User: The target is the SET domain of the Drosophila melanogaster histone-lysine N-methyltransferase ash1: PGVERFMTADKGWGVRTKLPIAKGTYILEYVGEVVTEKEFKQRMASIYLNDTHHYCLHLDGGLVIDGQRMGSDCRFVNHSCEPNCEMQKWSVNGLSRMVLFAKRAIEEGEELTYDYN

The starting design is a 73-residue minibinder: MRLIARIVVDASPFIKNEADRELFEQAAASFLYRAGQAIKEAIGDPNLPKTGEIDRVGENEYRLELEVFEEEN

Structure prediction before any mutation:
Amino acid sequence: PGVERFMTADKGWGVRTKLPIAKGTYILEYVGEVVTEKEFKQRMASIYLNDTHHYCLHLDGGLVIDGQRMGSDCRFVNHSCEPNCEMQKWSVNGLSRMVLFAKRAIEEGEELTYDYN
Amino acid sequence: MRLIARIVVDASPFIKNEADRELFEQAAASFLYRAGQAIKEAIGDPNLPKTGEIDRVGENEYRLELEVFEEEN
Repeated sequence: PGVERFMTADKGWGVRTKLPIAKGTYILEYVGEVVTEKEFKQRMASIYLNDTHHYCLHLDGGLVIDGQRMGSDCRFVNHSCEPNCEMQKWSVNGLSRMVLFAKRAIEEGEELTYDYN
Repeated sequence: MRLIARIVVDASPFIKNEADRELFEQAAASFLYRAGQAIKEAIGDPNLPKTGEIDRVGENEYRLELEVFEEEN
């Protein structure tokens, strides 16, 4: 919704907003295949063996969102220690989802970031 | 201490198709997130953990739940 991928000066790909985003707004979901950690490790040792970048998010309960072959732009959102966004685990119809929200108002053209830790 | 807010919403006036449903669910998520932030600010502890839950409980009916909790000493 009004975001785009772009090449940053020093961090590779990033995501920025094309329009102002109000504080508290839902921005993106970290989308991918939900697999077990065991399955993801098997993929890392096989079909992803030669990939230079790995897109995943660990969930509770031994599950991983594998963003390597299907995902959203959320996987390109970079880290900051003073982020403008927050990644949160939410339950939607009994399923865990990882969702990015604006922690503060974000200006047009500003890069989106969250604290990876 | 745990603070729990629950709201049941009949979203039938807003949902005519699945695209409308997605927009409603995104708006509901934004609402719950903002409510949680406001509660944490009112308590005076921005680090309080919170969780949100969105469950479809009927064709266009939703149960939204926000929990903000404080660890006990």

Where do they meet?

Model: The binder's first helix lies against target Trp90, Phe101 and the loop from Lys23 to Tyr26. Its second strand pairs, backbone to backbone, with target Ser91 and Asn93. All structures and binding outcomes here are computed predictions, not measurements.

User: Taking the best design so far as the baseline, what does the binder swap K16R do?

Model: Lys16 sits in a loop with no lasting target contact. The variant is predicted to bind about as well as the baseline, which stays. Arginine finds no steady partner either.

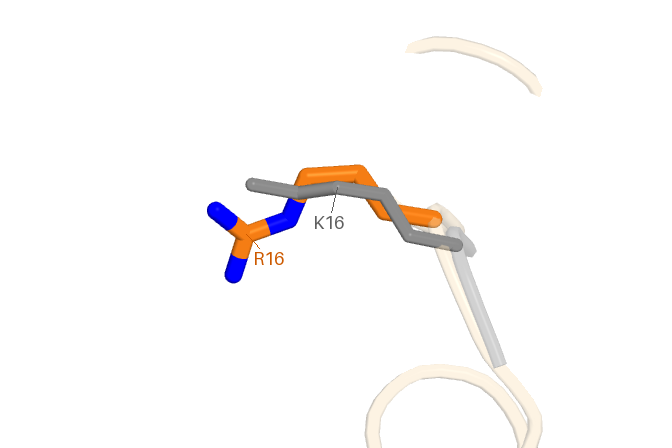
K16R has no target residue near enough to draw; close-ups show old side chains in gray, new ones in orange and target residues in blue. These views use one predicted model apiece and draw its polar contacts as dashes; a bond that most other predictions lack is treated as absent in the text.

User: What about Q26A+E53D+D55N+R56G?

Model: In the helix, Gln26 rests against target Tyr26. In the strand, Glu53 meets target Ser91, while Asp55 and the Arg56 backbone hydrogen-bond to target Asn93. The variant is a far poorer predicted binder, with no reliable placement. Aspartate, asparagine and glycine are poor strand formers, so the pairing may suffer, but no single swap can be blamed.

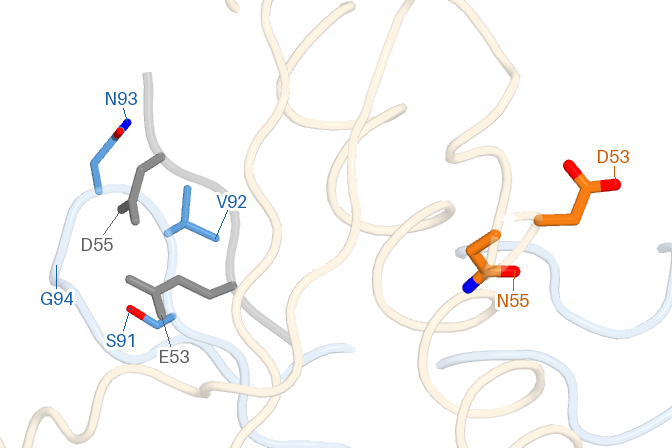
D55N and E53D, overlaid on the baseline pose, beside target Ser91 to Gly94.

User: And D55E?

Model: Asp55 hydrogen-bonds to the backbone of target Asn93. Predicted binding is about the same, so the baseline stands. Glutamate only grazes that residue, suggesting the bond is dispensable.

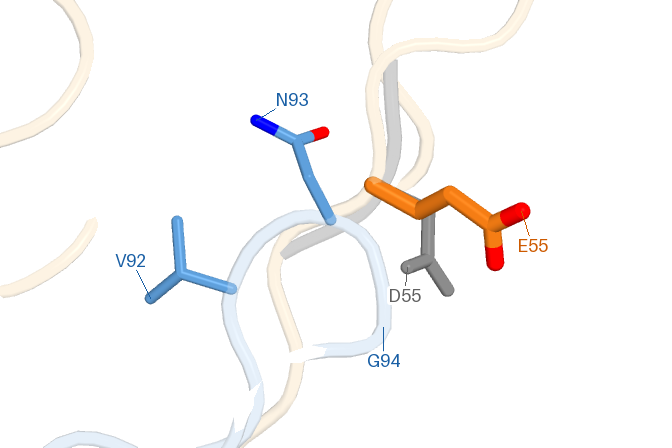
D55E with target Val92, Asn93 and Gly94.

User: How does Q26R fare?

Model: Gln26 lies against target Tyr26. This is a comparable predicted binder and is not kept. Arginine preserves the contact, probably because either long side chain can lean on the ring.

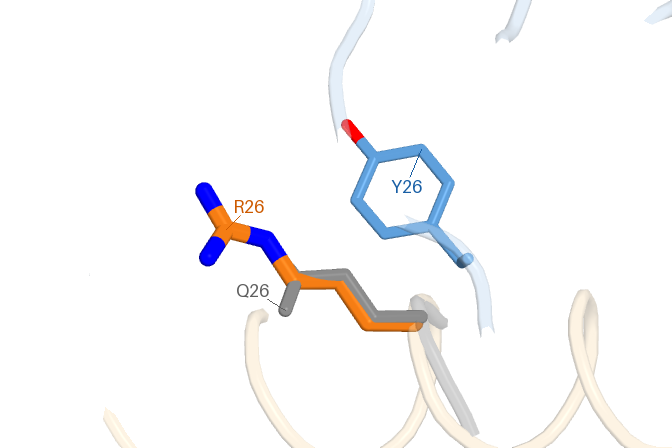
Q26R beside target Tyr26.

User: What happens with Y33V?

Model: From the helix, Tyr33 touches target Gly24, Gln88 and Phe101 and hydrogen-bonds to target Glu86. The variant is predicted to bind worse, and its position becomes uncertain. Valine is short and has no polar group, so it probably cannot serve this partly polar patch.

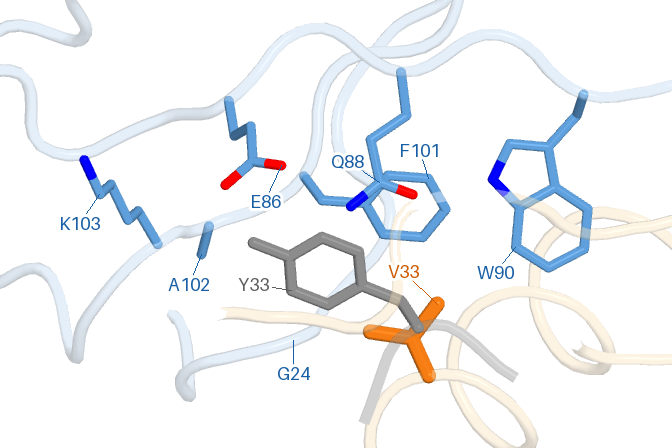
Y33V among target Gly24, Glu86, Gln88, Trp90 and Phe101.

User: And next door, R34L?

Model: Arg34 touches target Gly24 and hydrogen-bonds to target Thr25 and the Lys23 backbone. The variant is predicted to bind similarly, and arginine stays. Leucine rests on target Lys23 and Gly24, while binder Ser30 gains a hydrogen bond to that glycine's backbone, perhaps offsetting the lost bonds.

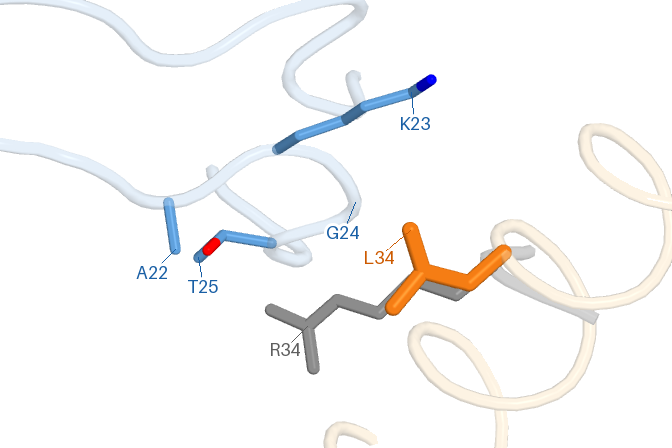
R34L with target Ala22 to Thr25.

User: What does E53A do?

Model: Glu53, in the pairing strand, sits against target Ser91. The variant is a better predicted binder and becomes the baseline. Alanine only brushes target Trp90 and Ser91, so the contacts don't explain the gain.

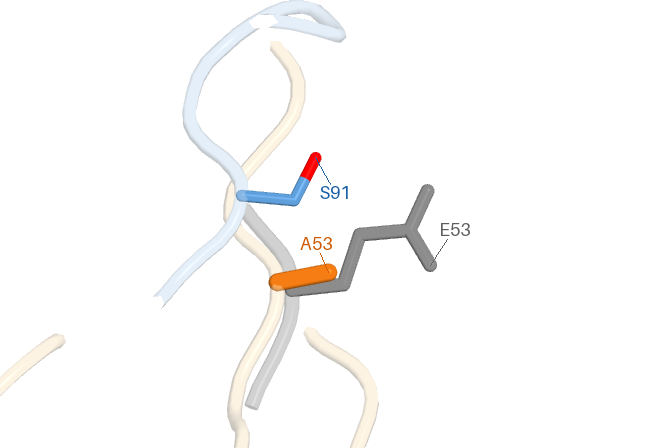
E53A beside target Ser91.

User: What about T51H?

Model: Thr51, in the same strand, lightly contacts target Gln88, Lys89 and Trp90. Predicted binding hardly changes, and the swap is not kept. Histidine hydrogen-bonds to the backbone of target Lys89, with no evident benefit.

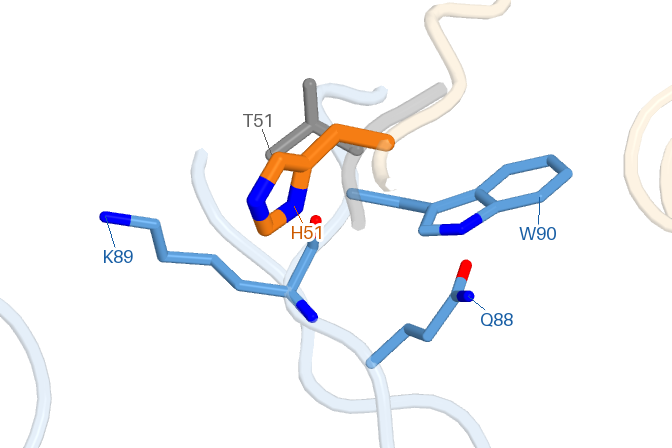
T51H with target Gln88, Lys89 and Trp90.

User: And I54K?

Model: Ile54 presses against target Trp90, and its backbone pairs with target Ser91 and Asn93. The variant is predicted to bind far worse, with no dependable docking. A charged side chain probably suits this hydrophobic contact badly.

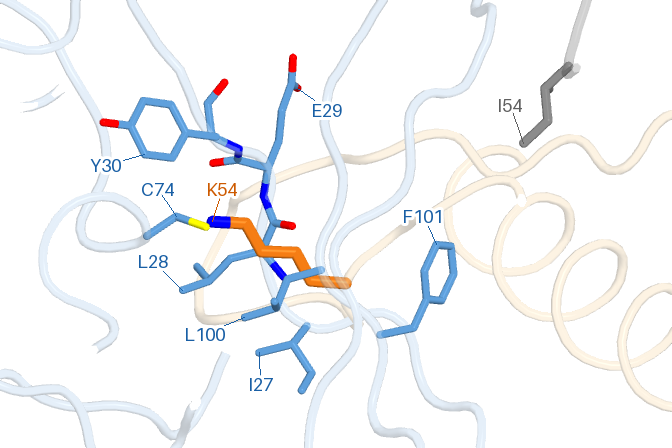
I54K, overlaid on the baseline pose, with target Ile27 to Tyr30, Cys74, Leu100 and Phe101.

User: How about L32I?

Model: Leu32 meets target Trp90 from the helix. The variant is predicted to bind better, so L32I joins E53A in the baseline. Isoleucine keeps that contact, and binder Ala53 now settles against target Ser91. The different branching may seat helix and strand more snugly.

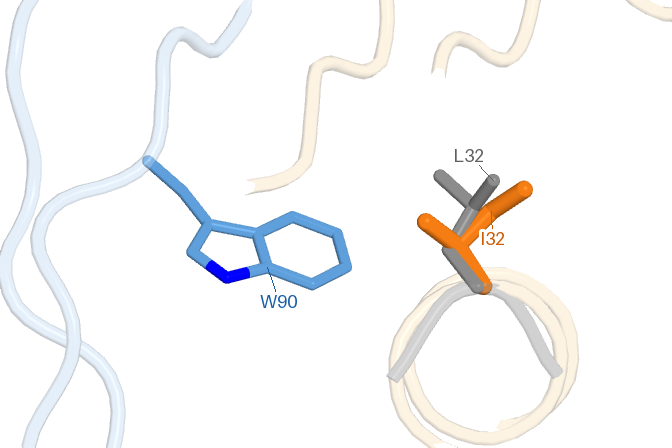
L32I beside target Trp90.

User: What comes of R34P+E41D+I54V+D55P?

Model: Arg34 holds the target's Lys23 to Thr25 stretch, and Glu41 forms a salt bridge with target Lys23. Ile54 contacts target Trp90, Ser91 and Asn93, while Asp55 bonds to the backbones of target Asn93 and Gly94. This is a much poorer predicted binder, lacking a trustworthy pose. Prolines could distort both helix and strand, though the swaps' effects are not separated.

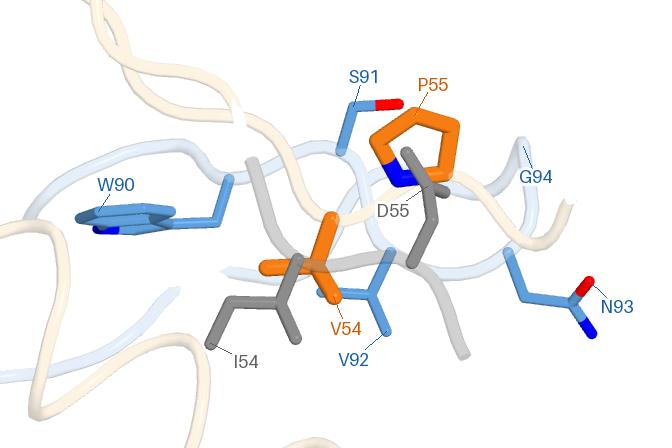
I54V and D55P along target Trp90 to Gly94.

User: And I54V alone?

Model: Ile54 combines strand pairing with a side-chain contact to target Trp90. The variant is predicted to bind worse. Valine keeps both and binder Tyr33 gains contact with that tryptophan, but binder Ala29 loses target Tyr26. The smaller side chain may shift how the helix sits.

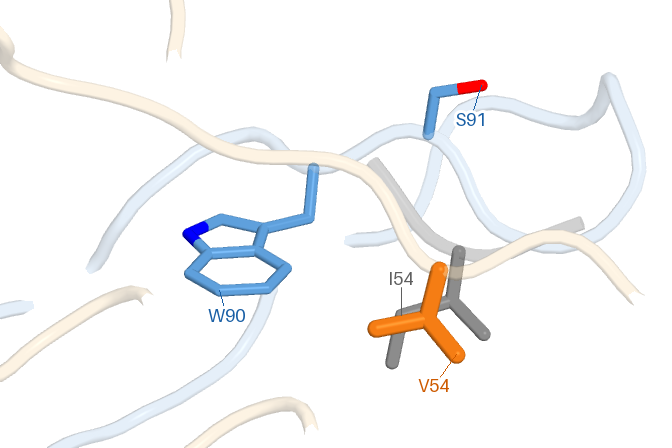
I54V with target Trp90 and Ser91.

User: What does Y33Q do?

Model: Tyr33 spans target Gly24, Gln88 and Phe101 and bonds to target Glu86. The result is a far poorer predicted binder that cannot be placed with confidence. Polarity alone seems insufficient here; the side chain's geometry probably matters too.

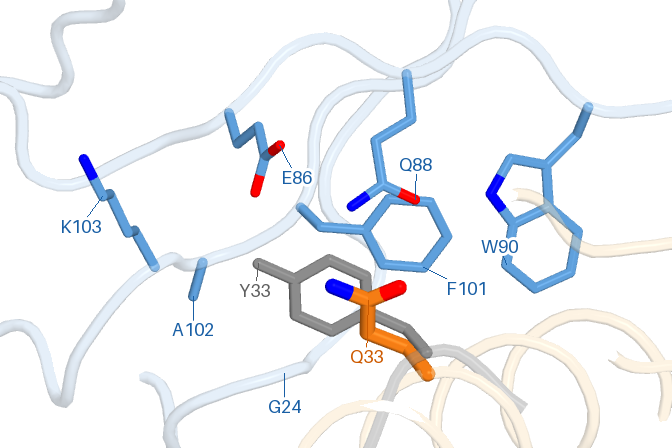
Y33Q among target Gly24, Glu86, Gln88, Trp90 and Phe101.

User: And K50M?

Model: Lys50, early in the pairing strand, just reaches target Gln88. The variant is a better predicted binder, and the swap is carried forward. Methionine grazes target Gln88 and Trp90. An uncharged chain may suit the tryptophan's surroundings, though such faint contacts are thin evidence.

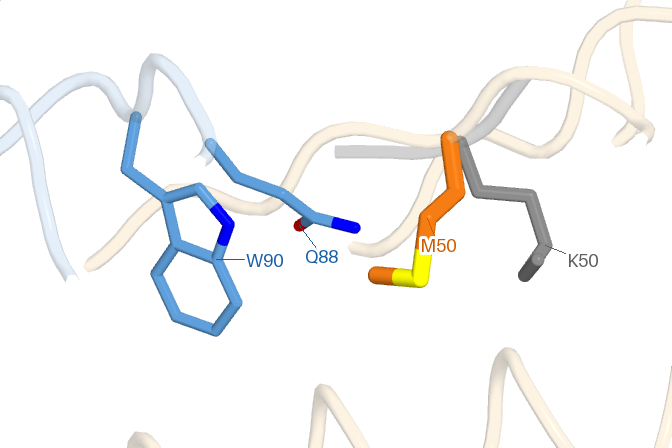
K50M with target Gln88 and Trp90.

User: What does T51H do on this baseline?

Model: Thr51 now hydrogen-bonds to the backbone of target Lys89. Here the variant is predicted to bind worse. Histidine bonds to the same backbone, so the contacts leave the drop unexplained. The swap made no difference earlier, which suggests its effect depends on the surrounding sequence.

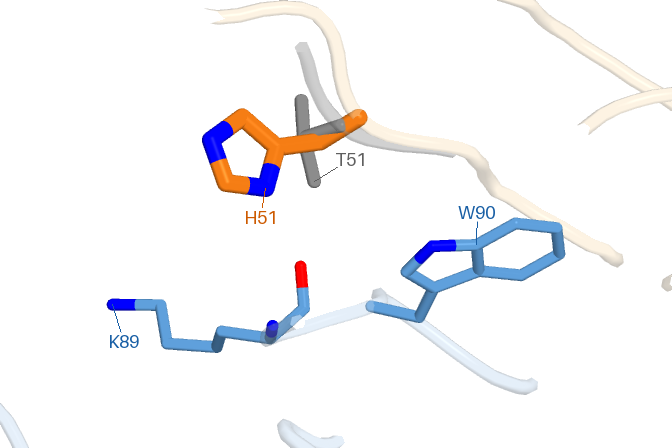
T51H with target Lys89 and Trp90.

User: How about N60D?

Model: Asn60 is a loop residue without a steady target partner. The variant is an equivalent predicted binder, leaving the baseline unchanged. Aspartate likewise stays out of the interface.

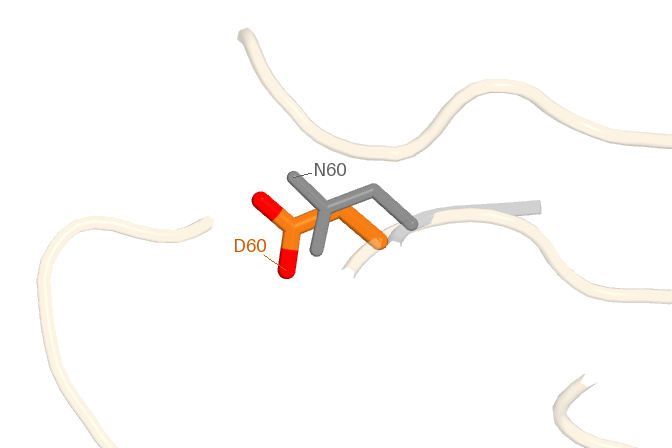
N60D, with no target residue close enough to show.

User: What about S30T+Y33N+P49K+T51H?

Model: Ser30 and Thr51 hydrogen-bond to the backbones of target Tyr26 and Lys89, respectively. Tyr33 touches target Gly24, Gln88, Trp90 and Phe101 and bonds to target Glu86, while Pro49, in the strand, has no stable contact. The variant is predicted to bind better, and all four swaps enter the baseline.

Thr30 keeps serine's bond and adds contact with target Thr25. Asn33 hydrogen-bonds to target Gln88 and the Gly24 backbone while still touching target Phe101. Lys49 has no steady partner, and His51 only skims target Lys89, Trp90 and Ser91. Asparagine may place its amide where the longer glutamine cannot, but the backgrounds differ and no swap earns the credit alone.

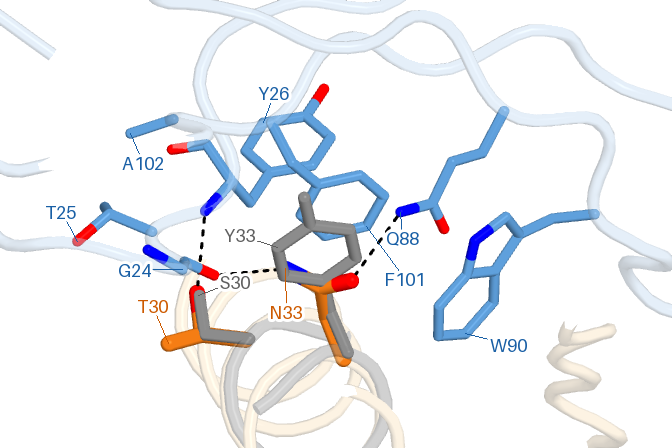
Y33N and S30T with target Gly24, Thr25, Tyr26, Gln88, Trp90 and Phe101.

User: And T30E+R34E+E41K+M50S?

Model: Thr30 and Arg34 hydrogen-bond to the target's Lys23 to Tyr26 loop, Glu41 pairs with target Lys23, and Met50 brushes target Gln88. The variant is predicted to bind much worse, with no settled pose. Lys41 may repel target Lys23, and the glutamates may disrupt the bonds to the loop, but their individual shares are unknown.

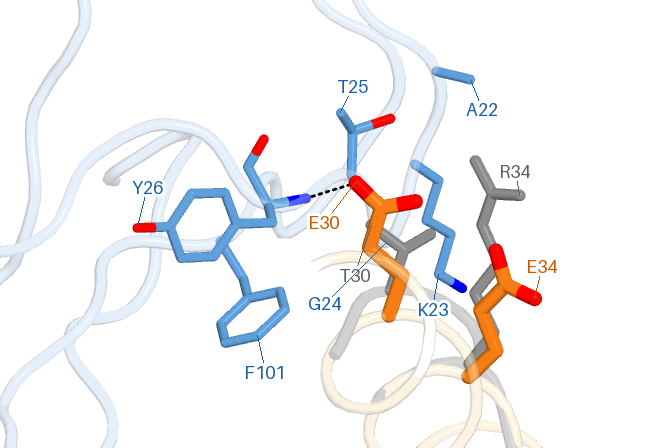
T30E and R34E with target Ala22 to Tyr26 and Phe101.

User: What does T30I do?

Model: Thr30 touches target Thr25 and hydrogen-bonds to the backbone of target Tyr26. The variant is a far poorer predicted binder, and its placement is unreliable. Isoleucine is bulkier and lacks the hydroxyl shared by serine and threonine, so it probably crowds the loop while losing the bond.

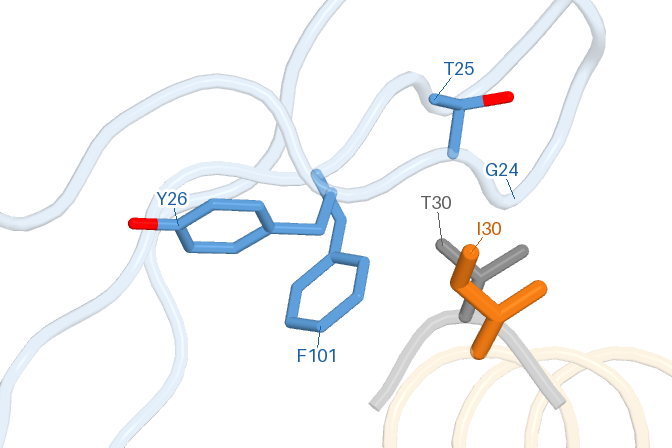
T30I with target Gly24, Thr25, Tyr26 and Phe101.

User: Which design comes out best overall?

Model: The one carrying S30T+L32I+Y33N+P49K+K50M+T51H+E53A. It is a far better predicted binder than the start, with a confidently modelled interface.

Its sequence is: MRLIARIVVDASPFIKNEADRELFEQAAATFINRAGQAIKEAIGDPNLKMHGAIDRVGENEYRLELEVFEEEN

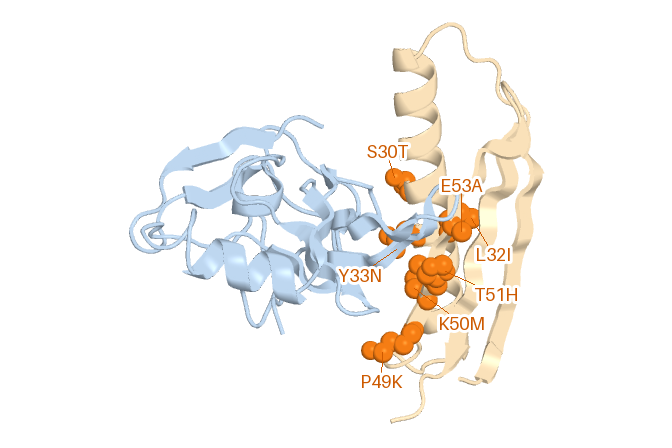
The whole final complex, with the target in pale blue, the binder in pale orange and side chains that differ from the start as orange spheres.

User: So what does this target want from a binder?

Model: The predictions favor hydrophobic side chains around target Trp90, supplied by binder Ala29, Ile32 and Ile54. Isoleucine is preferred to leucine at 32, and to valine or especially lysine at 54. Binder Gly52 and Ile54 also provide the backbone pairing with target Ser91 and Asn93. Nearby, alanine at 53 and methionine at 50 are favored over the original charged residues.

Facing the target's Lys23 to Tyr26 loop, the models favor a small hydroxyl side chain at binder position 30. Position 33 appears to need both packing and well-placed hydrogen bonding, from tyrosine or, alongside its companion swaps, asparagine. Position 34 accepts arginine or leucine, and binder Glu41 retains its salt bridge with target Lys23, though it is never varied alone.

The predictions argue against isoleucine at 30, valine or glutamine at 33, and a shorter or positively charged side chain at 54. Less certainly, since these come only in combinations, they also discourage prolines within the contacting segments and charge reversals facing the target loop.